Supplementary note: replacements at the interface between a nanobody and a bacterial carrier domain

The surface covered by the binder is a mostly acidic face of a small helical protein, where glutamate and aspartate side chains surround a few greasy spots and a nearby loop adds a proline and a leucine. The target is the carrier domain-containing protein from Gemmatimonadota bacterium, possibly one domain of a longer chain. Carrier domains of this kind generally hold reaction intermediates on a flexible arm attached to a serine. The binder is a nanobody of 121 residues. Every structure and every outcome described here was computed, and nothing was measured in the laboratory.

Target sequence: MERSELLKLALETLADYDTMMPSGPPDTLDEATVLFGPEGVFDSIGLVSFIAELEEAVNDEARAEITIADERALSAEKSPFRSLGALVDHVADRLGDG
Starting design: DVQLQESGGGSVQAGGSLTLSCTASGLFSRKYIMGWYRQAPGKERELIATIDYDGSTNYKDSVQGRFIITRDNTGDNTKSTVTLQMNRLKPEDTAVYYCNTYHKYIGSETWGQGTRVTVSS

Modelled complex:
């Protein structure tokens, strides 16, 4: 999958989780959207739910079997969950490993 | 990417009815709003009806009560079919009708090729 296709899929998936955003969704969603932490749209439950759904959607579309939140992601110096763009870059990297 | 397949249209006498249909595929979100626009000769394209995923509708005043938009979503959200039932048609309804999808948060938009409707007096 091209990065632009991954970003579109991630944005569409994120948008469907607007009701799991404790402060409501921002007016616009884009790759700068902060997912978790002090400005983040999700608490831990929302983030886990979103990641699981995104993983399923990516694996289905790309016919892959990647894991987004594994030990490498959790031990990374910069969290791949700091923004949607960072997450998309992380997913693209996992797809390239195959 | 979203793909649209339009059908319906044609010619009808004033007072008659027509049904337009539009199937959108490649929808990976429940936040796509679907709708119909029309463009009469020499006029700007205008929005006439919208429907969101939960069935909430909005109509232009000039078609309110005569046109009915409905939406049938598939169970997996990847396809939606929107139908525009046009009743008590008038010559001023003559136009090319365009199906449209628009994502509420992302702003991405897709247009159909257009379907001609001609209403004879």
């Amino acid at each position: 999958m091209e990065r632009s296709e991954l970003l579109k899929l991630a944005l569409e998936t994120l948008a469907d989780y607007d009701t799991m955003m404790p402060s409501g969704p921002p007016d616009t969603l884009d790759e700068a959207t902060v997912l978790f932490g002090p400005e983040g749209v999700f608490d831990s439950i929302g983030l886990v739910s979103f990641i699981a759904e995104l993983e399923e959607a990516v694996n289905d579309e790309a016919r892959a079997e990647i894991t987004i939140a594994d030990e490498r992601a959790l031990s990374a110096e910069k969290s791949p969950f700091r923004s949607l763009g960072a997450l998309v870059d992380h997913v693209a990297d996992r797809l390239g490993d195959g | 990417d979203v793909q649209l397949q339009e059908s319906g249209g044609g010619s009808v006498q004033a007072g008659g009815s027509l049904t337009l249909s539009c199937t959108a595929s490649g929808l990976f979100s429940r936040k796509y709003i679907m709708g119909w626009y029309r463009q009469a000769p020499g006029k700007e394209r205008e929005l006439i009806a919208t429907i969101d995923y939960d069935g909430s509708t909005n109509y232009k005043d000039s078609v309110q009560g005569r046109f009915i938009i409905t939406r049938d979503n598939t169970g997996d959200n990847t396809k939606s079919t929107v139908t525009l039932q046009m009743n008590r048609l008038k010559p001023e309804d003559t136009a090319v009708y365009y199906c449209n999808t628009y994502h509420k948060y992302i702003g991405s938009e897709t247009w159909g090729q257009g379907t001609r409707v001609t209403v004879s007096s």

Residues are numbered sequentially along each chain, not by an antibody scheme. In the starting model, the first binding loop (CDR1) met the target's helices. Binder Phe28 lay against target Leu9 and Glu12, and binder Ser29 touched Glu12 and hydrogen-bonded to Asp16. The backbone of binder Arg30 also hydrogen-bonded to Asp16, binder Lys31 formed a salt bridge with Asp18, and binder Tyr32 packed on and hydrogen-bonded to Glu12. From the third loop (CDR3), binder Tyr105 reached Ala15, Asp18, Pro25 and Leu29, while binder Ile106 rested on Leu11 and Glu12. Each trial below was judged against the incumbent, the best design up to that point, and the starting design was the first to hold that place.

Trial 1 tested tyrosine in place of Arg30 in CDR1. With this replacement in place, predicted binding fell sharply, and the starting design remained the incumbent. Arg30 had held target Asp16 through its backbone, and the variant gave no dependable placement from which to read new contacts. The likely reason is the loss of a positive charge beside an acidic residue.

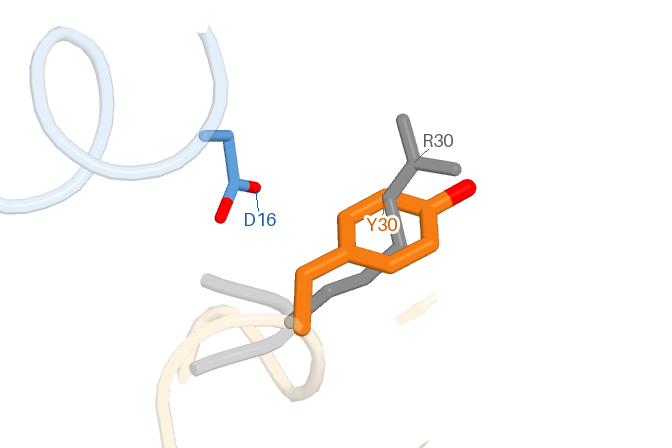
Close-up of tyrosine in place of Arg30, laid onto the earlier design's pose, with the old side chain in gray, the new one in orange and target Asp16 in blue. The close-ups each come from a single predicted structure, whose polar contacts are dashed; the discussion ignores those that don't recur across predictions.

Trial 2 combined lysine in place of Phe28 in CDR1 with tyrosine in place of Asp54 in CDR2. The effect of the pair on predicted binding, judged against the incumbent, was an improvement, and both replacements were carried forward. Phe28 had packed on target Leu9 and Glu12; Lys28 kept Leu9 and added a salt bridge with target Glu61. Residue 54 had no steady contact before or after. The new charge pairing probably helped, but the two changes were not separated.

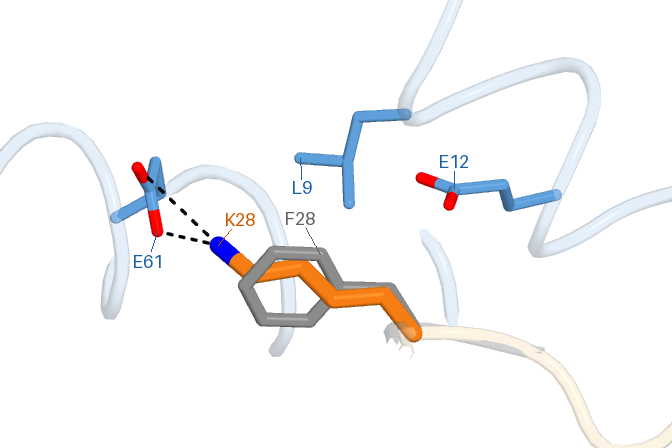
Close-up of lysine in place of Phe28, with target Leu9, Glu12 and Glu61 drawn.

Trial 3 paired aspartate in place of Tyr32 in CDR1 with tryptophan in place of His103 in CDR3. The variant's predicted affinity for the target decreased greatly, and the incumbent stood. Tyr32 had packed on target Glu12 and hydrogen-bonded to it, whereas His103 had only grazed Glu12 and Ala15. No reliable pose emerged for the variant. An acidic side chain facing Glu12 would be expected to repel it, though the part played by tryptophan is unknown.

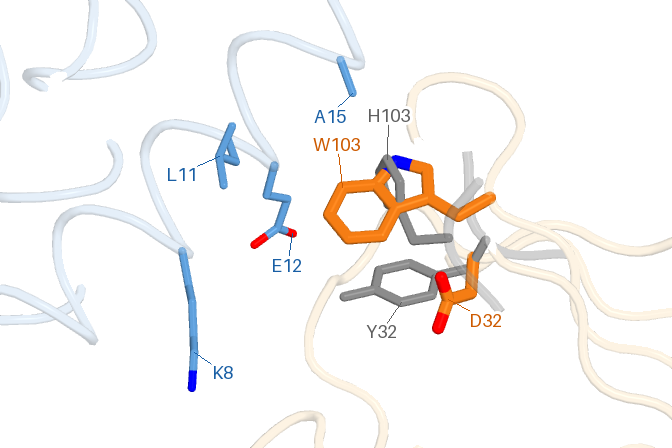
Close-up of aspartate in place of Tyr32 and tryptophan in place of His103, with target Lys8, Leu11, Glu12 and Ala15 drawn.

Trial 4 placed aspartate in place of Lys28 and valine in place of Ile106 in CDR3. Carrying both, the binder was predicted to bind far worse than the incumbent, which was kept. Lys28 had paired with target Glu61 and packed on Leu9, and Ile106 had packed on Leu11; the variant's own contacts could not be modelled with confidence. Reversing the charge at 28 near Glu61 is the likelier cause, but the smaller valine was not tested apart from it.

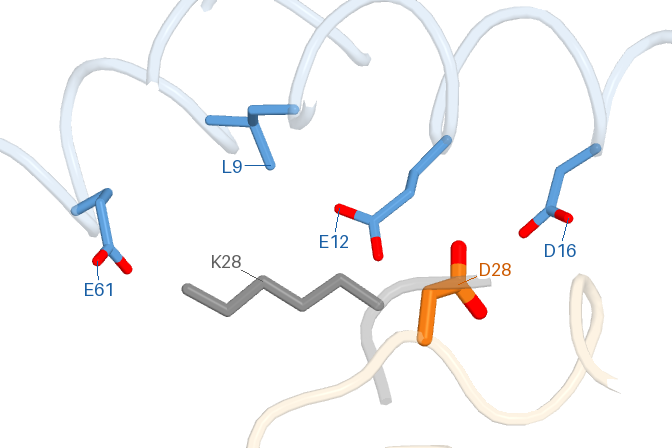
Close-up of aspartate in place of Lys28, laid onto the earlier design's pose, with target Leu9, Glu12, Asp16 and Glu61 drawn.

Trial 5 returned phenylalanine in place of Lys28 and added glutamate in place of Ile33, also in CDR1. In comparison to the incumbent, the binder carrying both showed a predicted loss of affinity for the target, and neither was kept. Phe28 packed on target Leu9, Glu12 and Glu61, and its backbone hydrogen-bonded to Glu12, but the salt bridge to Glu61 was gone. That lost charge pairing may explain the result. Residue 33 made no steady contact in either form, so its share is unclear.

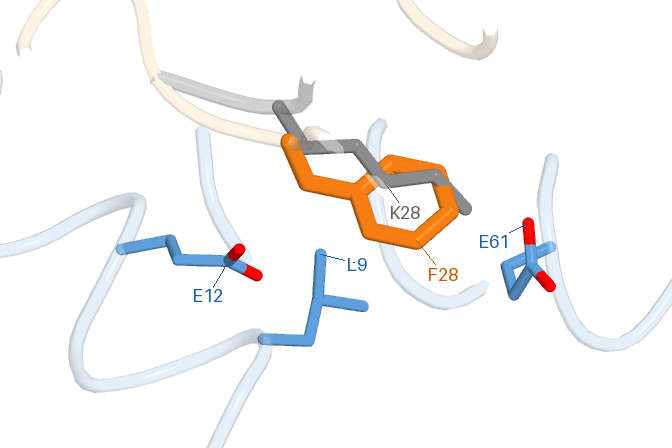
Close-up of phenylalanine in place of Lys28, with target Leu9, Glu12 and Glu61 drawn.

Trial 6 tested asparagine in place of Arg30. The replacement likely made the binder, relative to the incumbent, a much looser binder by prediction, and it was dropped. Arg30 had packed on target Asp16 as well as holding it through the backbone. The variant could not be placed with any certainty. Asparagine is polar but uncharged, so it cannot replace arginine's attraction to Asp16, which may be the reason.

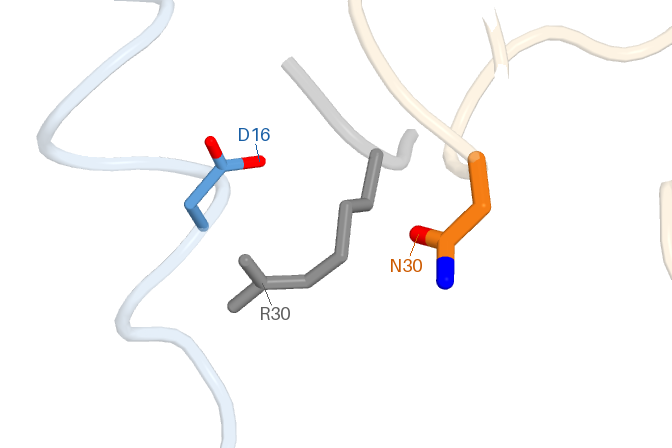
Close-up of asparagine in place of Arg30, with target Asp16 drawn.

Trial 7 changed two neighbours, with asparagine in place of Ser29 and leucine in place of Arg30. With both in place, predicted binding fell steeply, and the incumbent was unchanged. Ser29 had touched target Glu12 and hydrogen-bonded to Asp16, the same aspartate that Arg30 contacted. The model offered no trustworthy arrangement of the new loop. Leucine brings no charge to meet Asp16, a plausible cause, but the effect cannot be divided between the two positions.

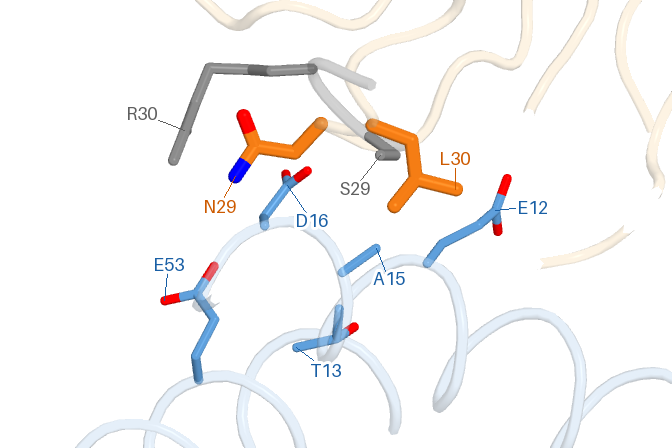
Close-up of asparagine in place of Ser29 and leucine in place of Arg30, laid onto the earlier design's pose, with target Glu12, Thr13, Ala15, Asp16 and Glu53 drawn.

Trial 8 put arginine in place of Tyr105 in CDR3. The effect on predicted binding, judged against the incumbent, was a large reduction, so Tyr105 stayed. Tyr105 had packed on target Ala15, Pro25 and Leu29. Arg105 still packed on Leu29 and kept the backbone pairing there, formed a salt bridge with Asp18, and hydrogen-bonded to the backbone of Pro26 and Asp27, but it no longer packed on Ala15 or Pro25. The lost aromatic packing probably outweighed the polar gains.

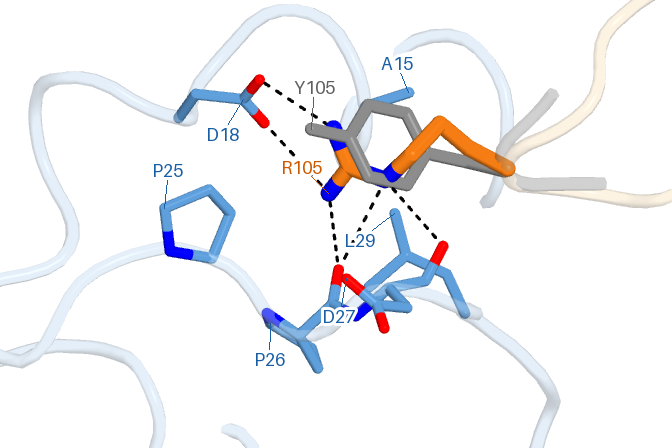
Close-up of arginine in place of Tyr105, with target Ala15, Asp18, Pro25, Pro26, Asp27 and Leu29 drawn.

Trial 9 tested glutamine in place of Lys31 in CDR1. The variant's predicted affinity for the target was about maintained, and with no gain to carry forward the incumbent kept Lys31. Lys31 had packed on target Ala15 and formed a salt bridge with Asp18. Gln31 still packed on Ala15, hydrogen-bonded to its backbone, and exchanged the salt bridge for a hydrogen bond to Asp18. These polar contacts may have made up for the missing charge.

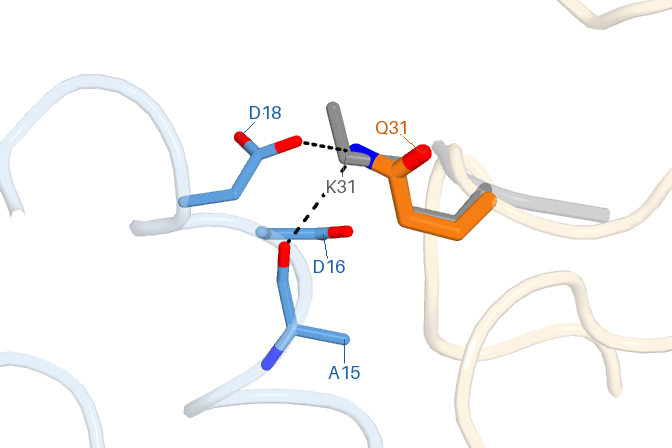
Close-up of glutamine in place of Lys31, with target Ala15, Asp16 and Asp18 drawn.

Trial 10 combined tyrosine in place of Lys28 with glutamate in place of Tyr102 in CDR3. Carrying both, the binder was predicted to bind worse than the incumbent, which remained. Tyr28 packed on target Leu9, Glu12 and Glu61 and hydrogen-bonded to Glu61, and its backbone hydrogen-bonded to Glu12. Residue 102 had no steady contact before or after. The contacts listed do not account for the decline, although the loss of positive charge at 28 may have contributed.

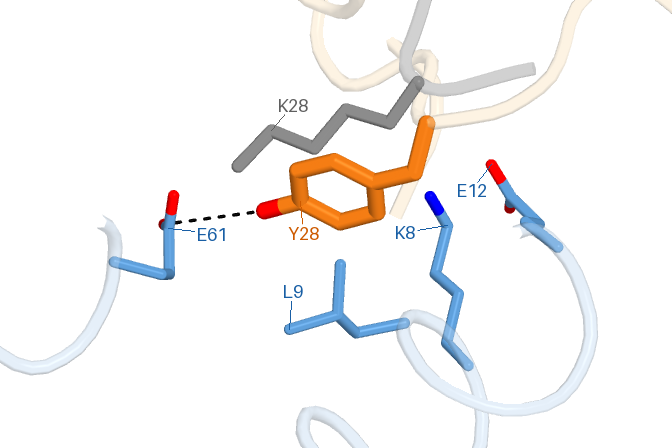
Close-up of tyrosine in place of Lys28, with target Lys8, Leu9, Glu12 and Glu61 drawn.

Trial 11 tested lysine in place of Tyr32. In comparison to the incumbent, the binder carrying it showed a large predicted loss of affinity for the target, and Tyr32 was retained. Tyr32 had both packed on and hydrogen-bonded to target Glu12, while the lysine variant yielded no firm pose. Lysine's charge is opposite to that of Glu12, so charge attraction alone evidently did not suffice in the model; the missing aromatic ring is the probable reason.

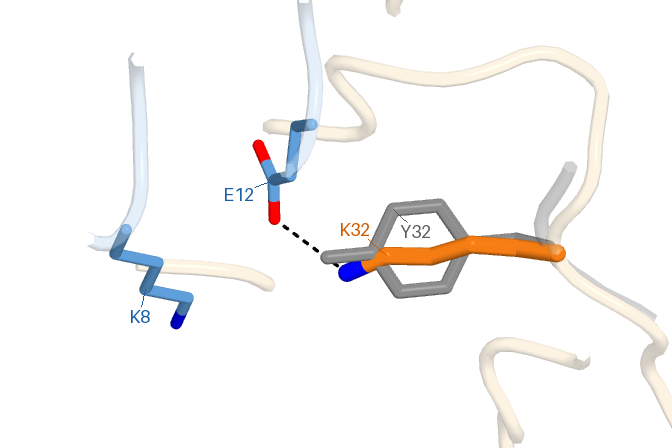
Close-up of lysine in place of Tyr32, with target Lys8 and Glu12 drawn.

Trial 12 tested proline in place of Arg30. It likely made the binder, relative to the incumbent, a far looser binder by prediction, and it was not adopted. Arg30's backbone hydrogen bond and side-chain packing had both involved target Asp16. No contacts could be assigned securely to the variant. Proline is uncharged and also stiffens the backbone, either of which could have disturbed this contact.

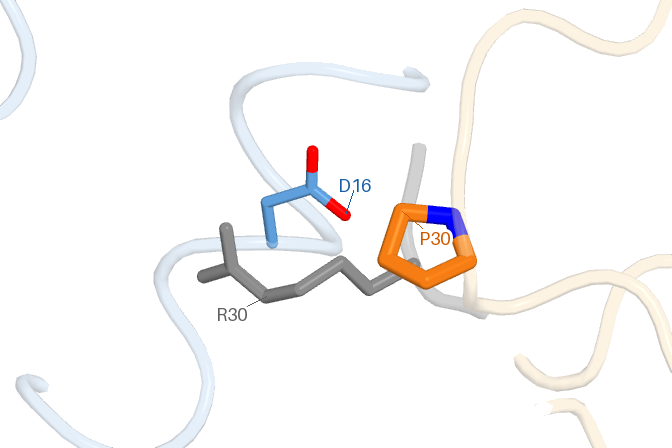
Close-up of proline in place of Arg30, with target Asp16 drawn.

Trial 13 paired arginine in place of Lys28 with phenylalanine in place of Tyr105. With both in place, predicted binding rose, and the pair entered the incumbent. Arg28 kept the packing on target Leu9 and the salt bridge with Glu61, and added packing on Glu12. Phe105 kept Tyr105's packing on Ala15, Pro25 and Leu29 and the backbone pairing with Leu29. Arginine's broader contact may have helped, but the trial did not separate it from the change at 105.

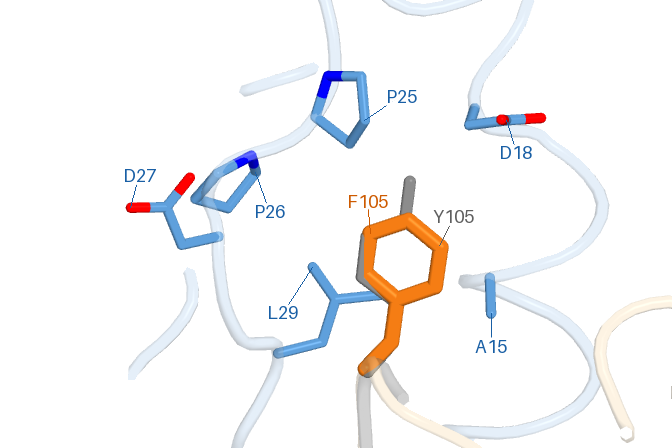
Close-up of phenylalanine in place of Tyr105, with target Ala15, Asp18, Pro25, Pro26, Asp27 and Leu29 drawn.

Trial 14 placed glycine in place of Arg30 and aspartate in place of Lys31. The effect of the pair on predicted binding, judged against the incumbent, was a severe reduction, and neither was kept. Arg30 had formed a salt bridge with target Asp16, and Lys31 one with Asp18. The variant had no well-defined pose. Two positive charges were lost and a negative one was added beside acidic residues, so repulsion is a reasonable inference.

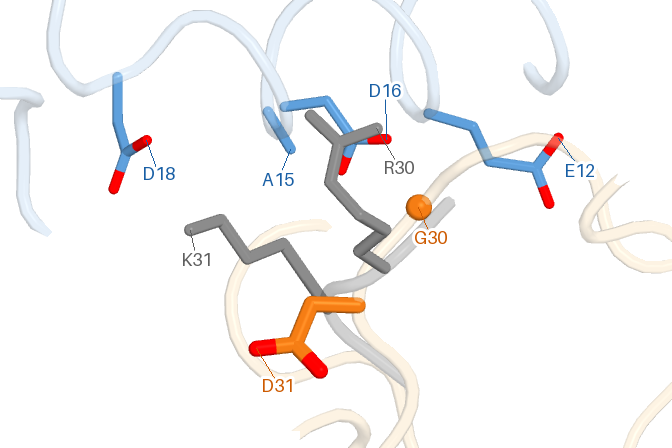
Close-up of glycine in place of Arg30 and aspartate in place of Lys31, laid onto the earlier design's pose, with target Glu12, Ala15, Asp16 and Asp18 drawn.

Trial 15 combined glycine in place of Arg30 with tyrosine in place of Phe105. The variant's predicted affinity for the target decreased, and the incumbent kept Arg30 and Phe105. Gly30 retained the backbone hydrogen bond to target Asp16 but lost the side chain's packing and salt bridge. Tyr105 retained the packing of Phe105 and gained contact with Asp18, including a hydrogen bond. The missing arginine side chain may explain the decline, though the two changes were made together.

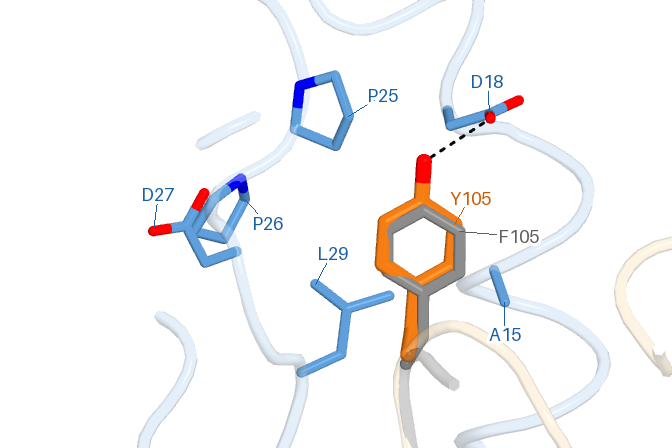
Close-up of tyrosine in place of Phe105, with target Ala15, Asp18, Pro25, Pro26, Asp27 and Leu29 drawn.

Trial 16 tested arginine in place of Ser29. Carrying it, the binder was predicted to bind far worse than the incumbent, and Ser29 stayed. Ser29 had packed on target Glu12 and hydrogen-bonded to Asp16; the arginine variant lacked a credible pose. Positive charge would seem to suit these acidic neighbours, so the much greater size of arginine is the more likely problem.

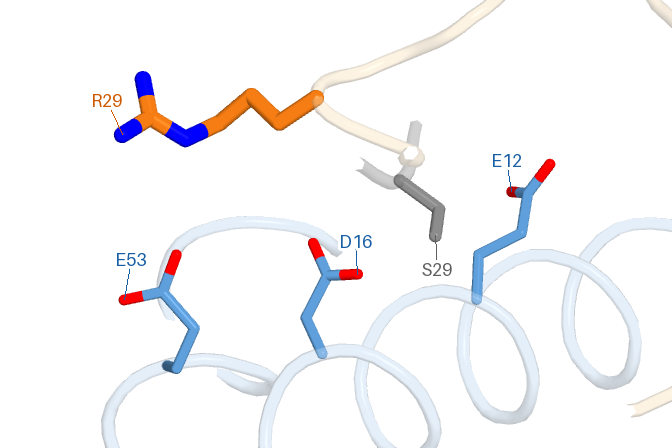
Close-up of arginine in place of Ser29, laid onto the earlier design's pose, with target Glu12, Asp16 and Glu53 drawn.

Trial 17 tested leucine in place of His103 in CDR3. In comparison to the incumbent, the binder carrying it showed a predicted gain in affinity for the target, and Leu103 was carried forward. His103 had made only slight contact with target Ala15, whereas Leu103 packed on it, and Phe105 also came to touch Asp18. A greasy side chain against alanine is a likely source of the gain, and here no second replacement clouds the comparison.

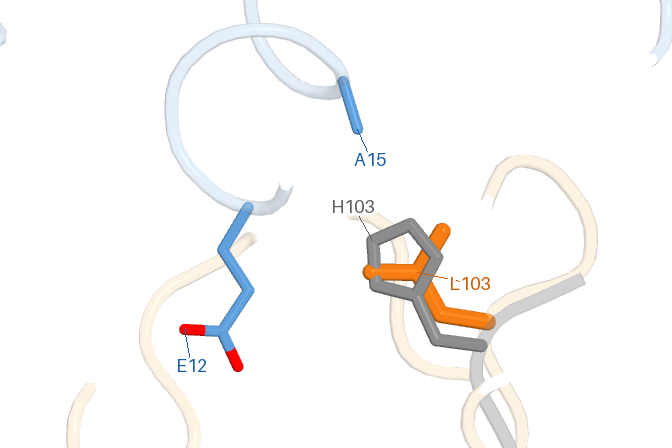
Close-up of leucine in place of His103, with target Glu12 and Ala15 drawn.

Trial 18 placed serine in place of Arg30 and valine in place of Lys31. The pair likely made the binder, relative to the incumbent, a much looser binder by prediction, and both were discarded. Arg30 had held target Asp16 through its backbone, and Lys31 had packed on Ala15 and Asp16 and bridged to Asp18. The variant's interface could not be resolved. Removing two positive charges from an acidic patch probably weakened the attraction, but the share of each is unknown.

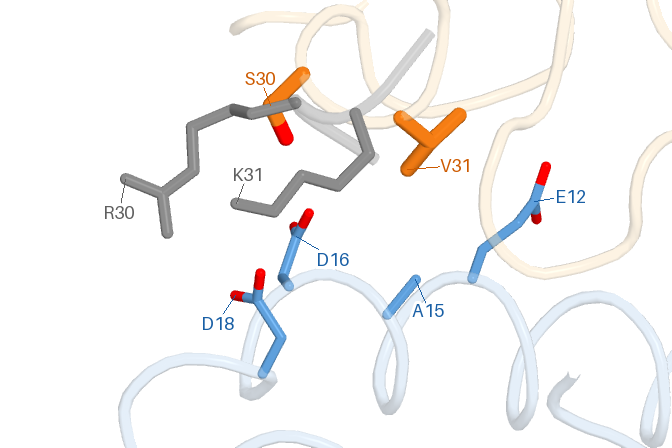
Close-up of serine in place of Arg30 and valine in place of Lys31, laid onto the earlier design's pose, with target Glu12, Ala15, Asp16 and Asp18 drawn.

Trial 19 combined glutamate in place of Tyr32 with threonine in place of Ser108 in CDR3. With both in place, predicted binding fell markedly, and the incumbent was unchanged. Tyr32's packing and hydrogen bond gave way to a negative charge close to target Glu12. The modelled pose shifted, Arg28 lost its salt bridge with Glu12, and Leu103 lost its packing on Ala15. Ser108 had made only marginal contact with Lys8, and Thr108 made none that lasted. Repulsion between the two glutamates is the likeliest reason.

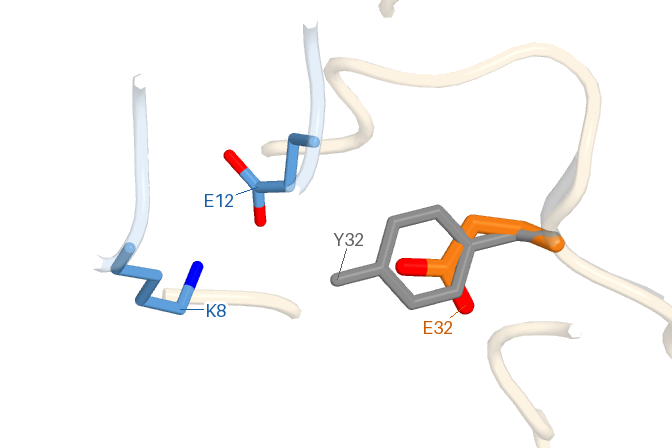
Close-up of glutamate in place of Tyr32, with target Lys8 and Glu12 drawn.

The best design overall was therefore the incumbent from trial 17. It differs from the starting design by arginine in place of Phe28, tyrosine in place of Asp54, leucine in place of His103 and phenylalanine in place of Tyr105, and it was predicted to bind far better than that design.

Final design: DVQLQESGGGSVQAGGSLTLSCTASGLRSRKYIMGWYRQAPGKERELIATIDYYGSTNYKDSVQGRFIITRDNTGDNTKSTVTLQMNRLKPEDTAVYYCNTYLKFIGSETWGQGTRVTVSS

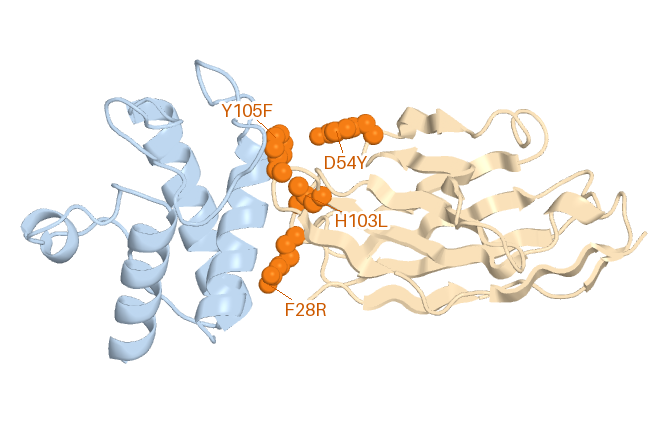
The whole final complex, with the target in pale blue, the binder in pale orange and the side chains that differ from the start shown as orange spheres.

Taken together, the predictions favor a binder that meets this acidic face with positive charge and a few well-placed greasy or aromatic side chains. At binder position 28, a long basic side chain is preferred: arginine pairs with target Glu12 and Glu61 in the final model while packing on Leu9. Phenylalanine, tyrosine and aspartate there all accompanied losses, although always with a second replacement. Arginine at 30 should be kept beside Asp16, since tyrosine, asparagine and proline each failed alone. Position 31 is more tolerant: glutamine matched lysine, while aspartate and valine appeared only in losing pairs.

Serine at 29 is best left small, and tyrosine at 32 appears to need its aromatic ring, because neither acidic nor basic substitutes served against Glu12. In CDR3, position 103 favors leucine against Ala15. Position 105 calls for an aromatic side chain over Ala15, Pro25 and Leu29; phenylalanine is in the best design, but its advantage over tyrosine was never isolated. Isoleucine at 106 packs on Leu11 and is sensibly retained, though valine was tried only alongside a harmful charge reversal. The value of tyrosine at 54 also remains open, as it touches nothing steadily. The main things to avoid are negative charge facing the target's glutamates and aspartates, bulk at 29, and the exchange of aromatic packing at 105 for polar contacts.